Scientist: A methionine, with its flexible, sulfur-bearing side chain, sits among leucines and isoleucines on the strands of this site. The target is the bacterial Ktr system potassium uptake protein A, and the starting design is a 93-residue minibinder.

Target: MKSILIIGLGRFGRHIAMKLDELHHHVMAVDKEDTRVDAVLPFVTNAQIGDATNEDFLGSLGVGNFDVCIVAIGDNFQNSLEVTSLLKELGAKMVVSRAARDVHAKFLLRNGADEIVYPERQLADWVAIRYSADHIFDYIELDEEHAIFEISIPGEWIGKTIGQLDIRKKYNVNIMALKTNDIMNLKISSDTQLLKDSTMLVLGETKHIQKCFHI

Starting design: GPKYRKRSEEHEEERKKYYFKRNFLRVLARVILASQETADNGGTLKDVEKAMEEVLEEEKKKFTDMDVFYQIKELVKETLYDNAPYYLPNLKQ

Predicted complex (target, then binder):
Amino acid sequence: MKSILIIGLGRFGRHIAMKLDELHHHVMAVDKEDTRVDAVLPFVTNAQIGDATNEDFLGSLGVGNFDVCIVAIGDNFQNSLEVTSLLKELGAKMVVSRAARDVHAKFLLRNGADEIVYPERQLADWVAIRYSADHIFDYIELDEEHAIFEISIPGEWIGKTIGQLDIRKKYNVNIMALKTNDIMNLKISSDTQLLKDSTMLVLGETKHIQKCFHI
Amino acid sequence: GPKYRKRSEEHEEERKKYYFKRNFLRVLARVILASQETADNGGTLKDVEKAMEEVLEEEKKKFTDMDVFYQIKELVKETLYDNAPYYLPNLKQ
Repeated sequence: MKSILIIGLGRFGRHIAMKLDELHHHVMAVDKEDTRVDAVLPFVTNAQIGDATNEDFLGSLGVGNFDVCIVAIGDNFQNSLEVTSLLKELGAKMVVSRAARDVHAKFLLRNGADEIVYPERQLADWVAIRYSADHIFDYIELDEEHAIFEISIPGEWIGKTIGQLDIRKKYNVNIMALKTNDIMNLKISSDTQLLKDSTMLVLGETKHIQKCFHI
Repeated sequence: GPKYRKRSEEHEEERKKYYFKRNFLRVLARVILASQETADNGGTLKDVEKAMEEVLEEEKKKFTDMDVFYQIKELVKETLYDNAPYYLPNLKQ
């Protein structure tokens, strides 16, 4: 169990906070926008509304007491650099900063980041090897080899039944559920038809899911 | 100064629903995998039920709220049995 500070609660910061909470870590979340803070309150230990570029505010959080401080600011190059530099000056133990571009990453490392996370590059590398971009909506790890993926239905599967596709026999994966308009249907049979307005929850070994969906 | 925010009752309900769904899917998935392995290796319904109960006892240890665990257990068993022809096509009679 670790104590983590997250600054910036756009989509990236929110997802990190939710995952860290799922892993039973203590999360302090910070953003200047009330609506962003409100959205993460179910999933964080503590949250504050404040301007992280303000040294007095940032100092009041006790940044040296966190195991990791994550700067998840994506769209404001200047604020990202200011917060990164301030965290290091205030004694943060480990500063991990999100980079949006190559130049941004270089400046973050020069200005106090101990590590960077560059989602677009890292995701592109993963997609080129592991995932089709835009196809995966959720992921639940079961163990080192098995997972549940929420994924789009391939175009060539639309209109066919699960029995016609026979993917369990062919690929050793299961369709657990179909999700349409945020409603999950767990009643699955070989006669169930796959429709274009749905996503699938797919269960199996990660390598088998990757082979089945070419990711 | 900065505004400190705490969870409302609505936030607590959203949190409960989120983790209930994820825990249910995880437990269901583990039960499905163990049940399929048992049936695929020539197991009977009784063997599958034993494998399922072993998984459920392991998962029970990960819960602090036993009312939540027993709700998930009931729903997982219902889901497996309702869809048994699909999940367990090789089940030995």

Colleague: That methionine is the target's M176. The binder's first helix runs past it, and its third helix meets a neighbouring loop. All the structures and changes in binding here are computed, not measured.

Scientist: The first trial is Y4→F, near the start of the first helix. What happens?

Colleague: Predicted binding is about the same. Removing the hydroxyl costs the hydrogen bond to target N46, while the ring still touches target Q48. That bond seems dispensable, and the starting sequence remains the working design.

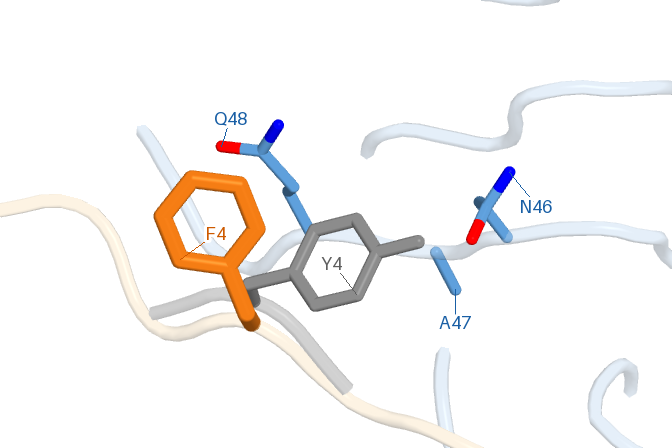
Y4→F beside target N46 and Q48, with the old side chain gray, the new one orange and target residues blue. Each close-up shows one of several predicted models, with close polar atoms joined by dashes; the description keeps to bonds found in a majority of the models.

Scientist: What about Y18→V + Y86→A, in the first and third helices?

Colleague: The prediction is level. Valine leaves target M18 and F43. Alanine keeps target I188 and S189 but loses I162, R168 and I175. The binder shifts, and its D40 pairs with target R168, which may compensate. Neither swap is kept.

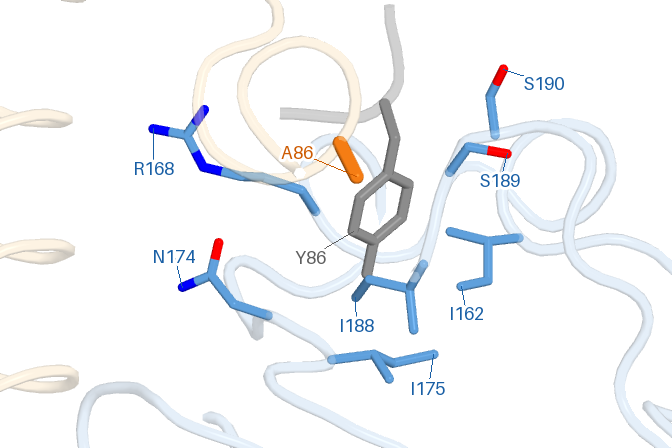
Y86→A with target I162, R168, I175, I188 and S189.

Scientist: And R26→K + L28→Y, both in the first helix?

Colleague: Predicted binding is stronger, and this becomes the working design. The arginine touched only target L142; lysine also reaches I140 and forms a salt bridge with E22. Tyrosine lies against target M176, as leucine did, and aromatic rings generally suit methionine. Binder R30 also gains a hydrogen bond to target L142's backbone. Neither swap can take sole credit.

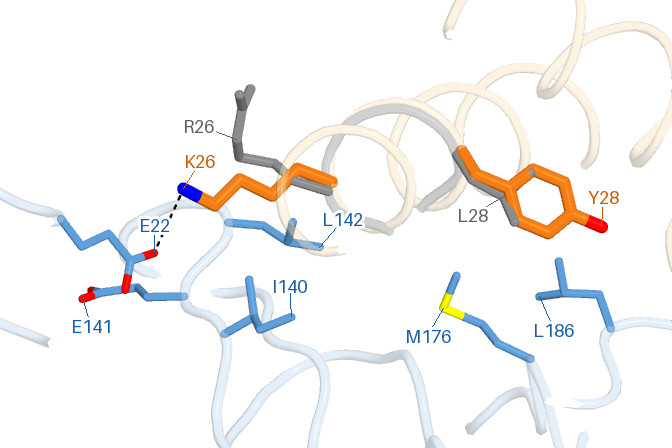
R26→K + L28→Y with target E22, I140, L142 and M176.

Scientist: How does H11→N + K26→R compare with that?

Colleague: No real change in affinity is expected. Asparagine loses histidine's contacts with target D38, L41 and P42, and the restored arginine gives up target E22 and I140. Lysine's salt bridge therefore looks inessential. The working design keeps H11 and K26.

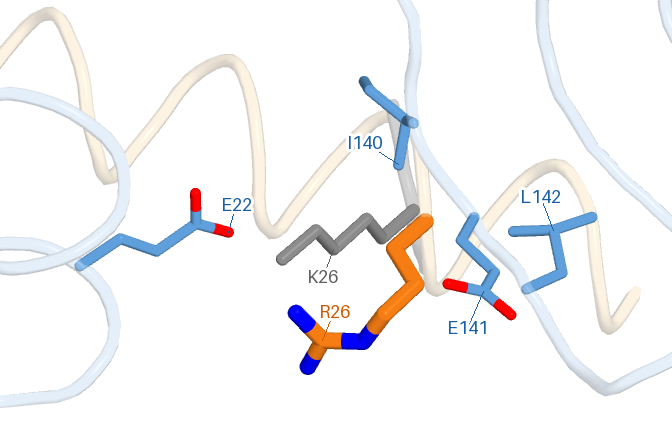
K26→R with target E22, I140 and L142.

Scientist: Next is R7→E + N83→I.

Colleague: It comes out even in the prediction. Glutamate drops arginine's hydrogen bonds to the backbone of target L41 and V44. Isoleucine cannot make asparagine's bonds to the backbone of target L186 and I188, and rests against K187 instead. The binder repositions, and a new salt bridge from its D82 to target K187 may offset the losses.

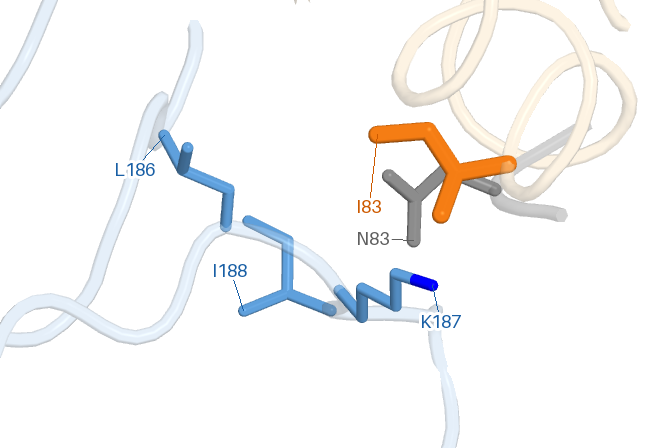
N83→I with target L186, K187 and I188.

Scientist: What does R30→F do?

Colleague: The modelled interaction holds steady. Phenylalanine loses the hydrogen bond to target L142's backbone but still touches that residue, so nonpolar contact apparently suffices here.

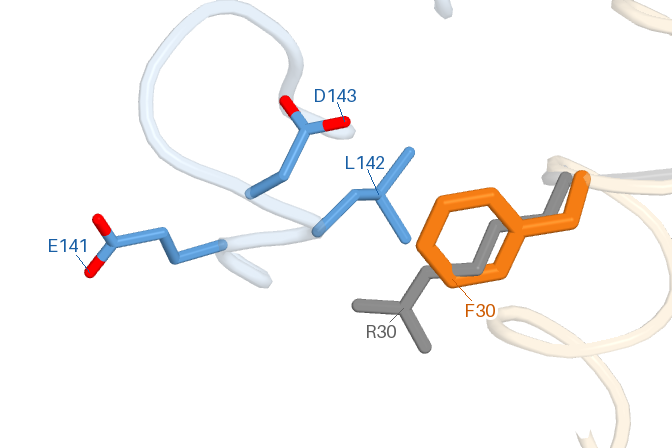
R30→F with target E141, L142 and D143.

Scientist: And N83→Y + P89→V?

Colleague: This pair is expected to reduce affinity. Tyrosine trades the bonds to target L186 and I188 for contact with K187, while binder position 89, in a loop, only grazes target R168 either way. Isoleucine at 83 lost those bonds without a net penalty, so the ring's bulk or the loss of proline's rigidity may be the cause.

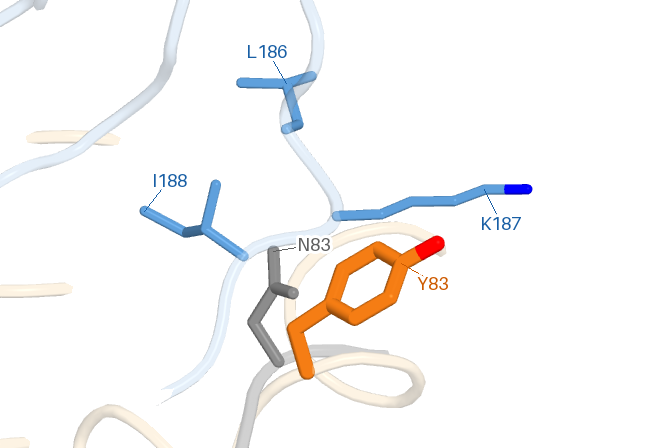
N83→Y with target L186, K187 and I188.

Scientist: Back at the binder's tip, what about K3→R + Y4→L?

Colleague: Predicted binding hardly moves. Arginine loses lysine's close fit against target I49 but keeps the hydrogen bond to it, which joins backbone to backbone and needs no particular side chain. Leucine keeps target Q48 and loses N46.

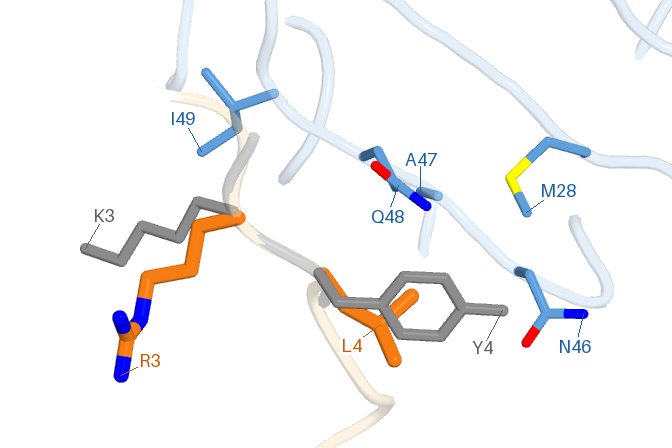
K3→R + Y4→L with target N46, Q48 and I49.

Scientist: How does R22→K + K26→L fare?

Colleague: It comes out behind in the prediction. Binder R22 formed salt bridges with target E22 and D138, bonded to Y139's backbone and touched I140. Lysine keeps only E22, and leucine at 26 keeps only I140. Arginine's broad, forked tip can serve several partners at once, so I suspect that loss most, though the swaps aren't separated.

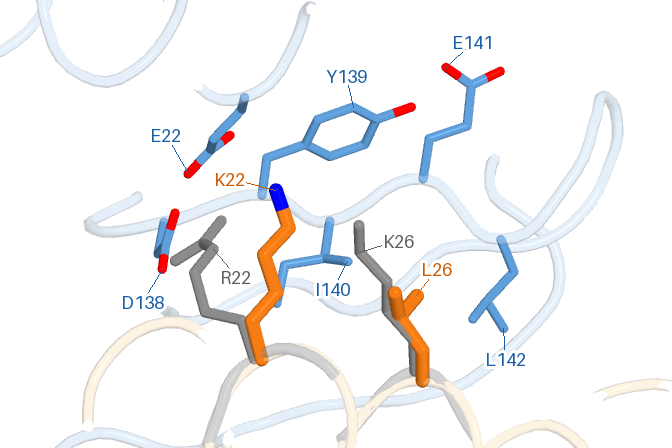
R22→K + K26→L with target E22, D138, Y139, I140 and L142.

Scientist: What about Y87→L, in the third helix?

Colleague: Expected affinity is essentially unchanged. Leucine gives up contact with target N174 and hydrogen bonds to the backbone of I175 and M176. The binder's own backbone still bonds to target R168, and the tyrosine appears replaceable.

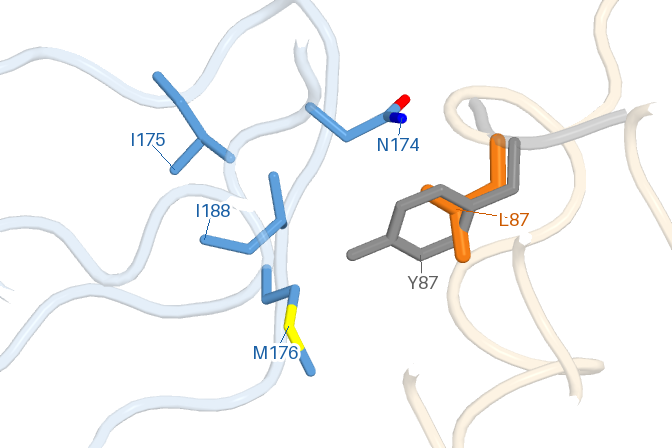
Y87→L with target N174, I175 and M176.

Scientist: And D82→E, in the same helix?

Colleague: That makes little predicted difference. Aspartate had no consistent partner, and the longer glutamate only brushes target K187, probably too loosely for the opposite charges to help.

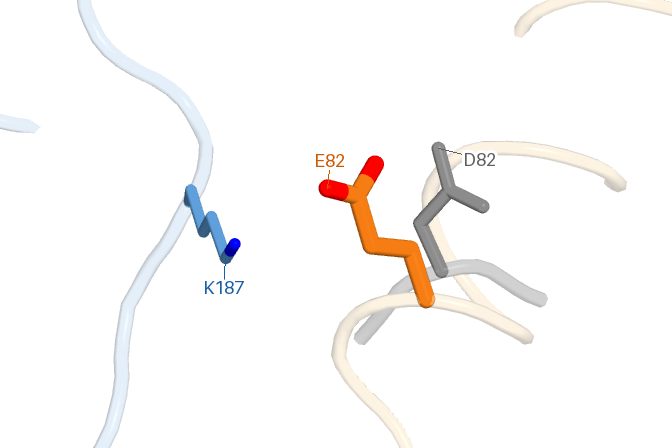
D82→E with target K187.

Scientist: Then comes L25→D + D82→N.

Colleague: The modelled interaction gets much weaker. Binder L25 nestled among target I140, M184 and L201, whereas aspartate only skims I148, M176 and L201. Position 82 has no lasting contact before or after. The likely culprit is the charge at 25, which would have to shed water among greasy side chains that offer it no partner.

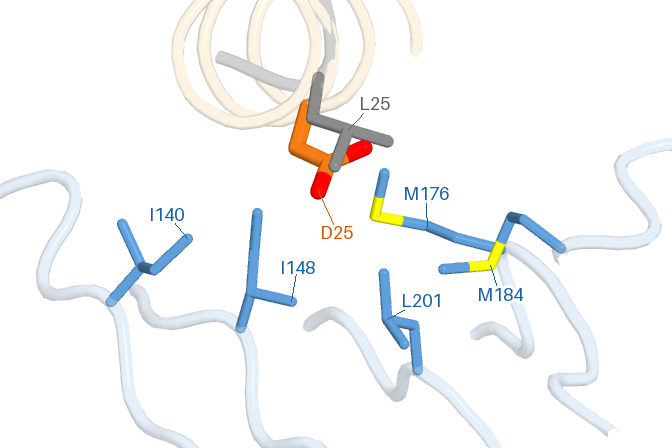
L25→D with target I140, I148, M176, M184 and L201.

Scientist: What does Y4→F do now, on the working design with K26 and Y28?

Colleague: Again the prediction is level. The ring keeps target Q48 and loses N46, supporting the idea that the hydroxyl adds little.

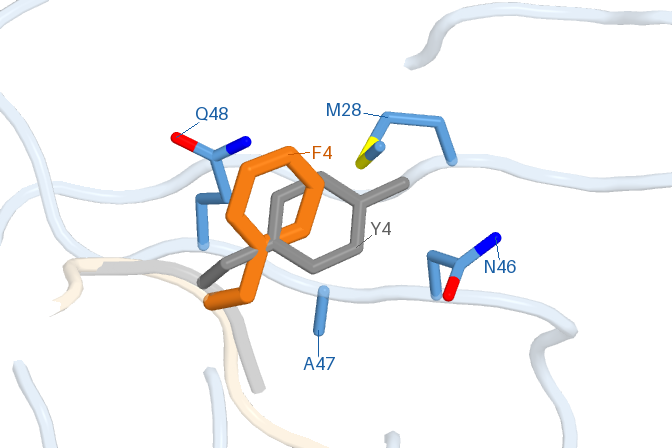
Y4→F with target N46 and Q48.

Scientist: And F24→V, in the first helix?

Colleague: Predicted binding stays about where it was. The smaller valine hardly reaches target L186, which phenylalanine covered. Binder Y28 now touches L186, perhaps filling in.

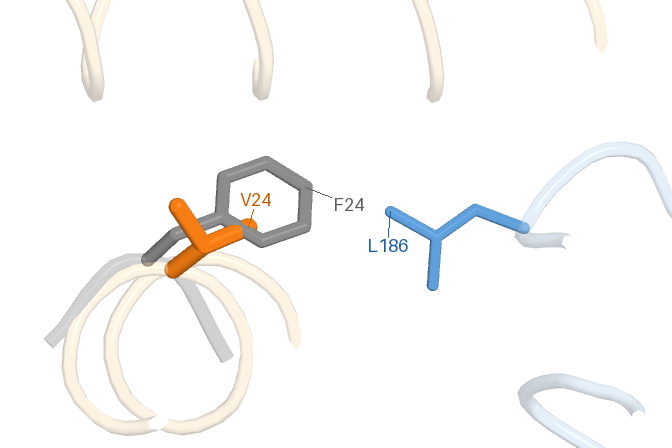
F24→V with target L186.

Scientist: What about Y87→H?

Colleague: It comes out neither ahead nor behind in the prediction. Like leucine, histidine loses target N174, I175 and M176 while the backbone bond to R168 survives. Binder P89 also settles against target R168.

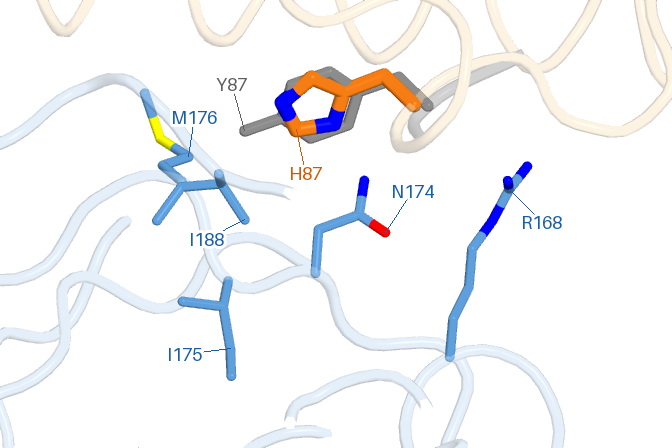
Y87→H with target R168, N174, I175 and M176.

Scientist: How about A29→F + R30→W?

Colleague: Predicted binding is far weaker. Binder A29 fitted among target L142, I148, M176 and L203. Phenylalanine adds H146 and G204 but loses M176, and tryptophan spreads from L142 onto D143 and H146. Meanwhile, binder I32 loses target M176 and L203, and binder L33 loses H146. A ring at 30 was tolerated earlier, so bulk at 29 probably props the helix away, though tryptophan may contribute.

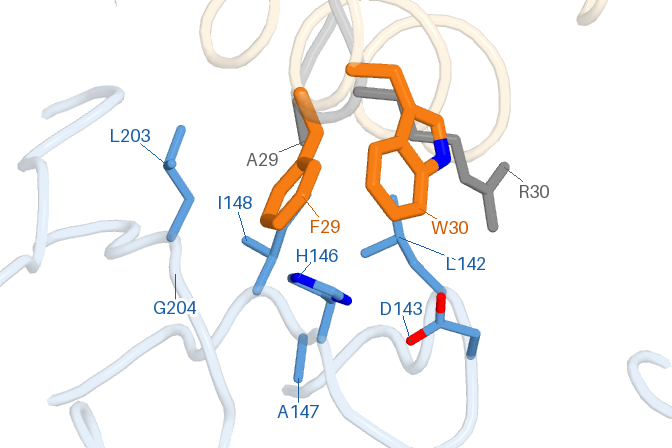
A29→F + R30→W with target L142, D143, H146, I148 and L203.

Scientist: And E14→L + F24→Y?

Colleague: The modelled interaction is much the same. Leucine touches target P42 as glutamate did, and tyrosine keeps phenylalanine's place against target L186. With those contacts preserved, there is little apparent gain, and the working design stands.

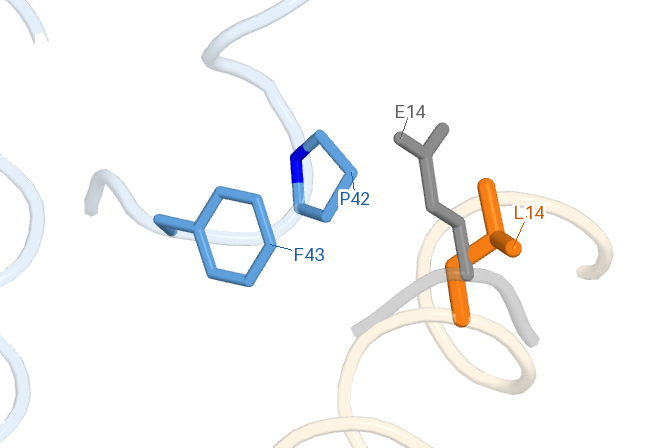
E14→L with target P42 and F43.

Scientist: What happens with E14→K?

Colleague: It is expected to enhance affinity greatly, and it becomes the working design. Yet lysine loses glutamate's contact with target P42 and finds no regular partner. The binder shifts, with its P2 and K3 leaving target F57 and I49. These contacts don't explain the gain. Leucine also removed the negative charge, in a pair that brought no benefit, so the positive charge or the new placement may matter.

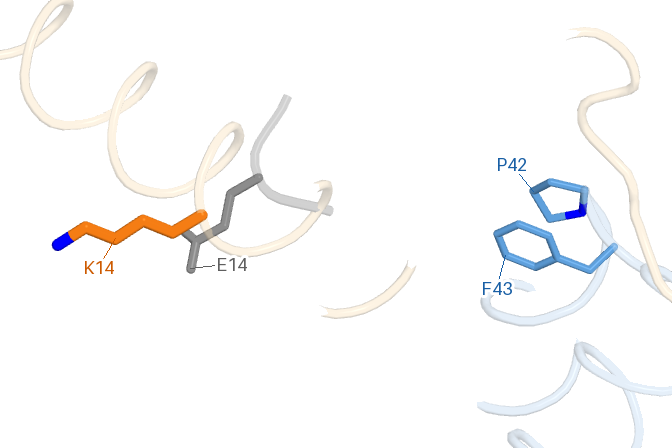
E14→K with target P42 and F43.

Scientist: Which design is best overall?

Colleague: The one carrying E14→K + R26→K + L28→Y. Its predicted binding is far stronger than the starting design's, and its interface is modelled with confidence.

Final design: GPKYRKRSEEHEEKRKKYYFKRNFLKVYARVILASQETADNGGTLKDVEKAMEEVLEEEKKKFTDMDVFYQIKELVKETLYDNAPYYLPNLKQ

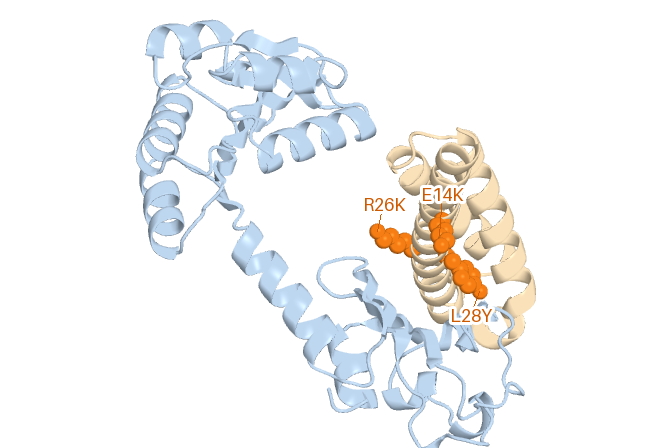
The final complex, with the target pale blue, the binder pale orange and side chains that differ from the start as orange spheres.

Scientist: So what does this target want from a binder?

Colleague: The predictions favor a helix fitted closely to the nonpolar patch of target I140, L142, I148, M176, M184, L201 and L203. On the binder, that suggests a hydrophobic side chain at 25 and a very small one at 29, with Y28, I32 and L33 alongside. Arginine looks preferable at 22, where it reaches target D138 and the backbone of Y139. Lysine is favored at 14, for unclear reasons, and either lysine or arginine serves at 26.

Around the edge, binder Q36 and D40 meet target N174 and R168, and N83, Y86 and Y87 add contacts from the third helix. Those three tolerate some substitutions, as do 24, 30 and the binder's tip. The predictions argue against a charge at 25, bulk at 29, lysine at 22 with leucine at 26, and tyrosine at 83 with valine at 89, though each of these warnings rests on a paired swap.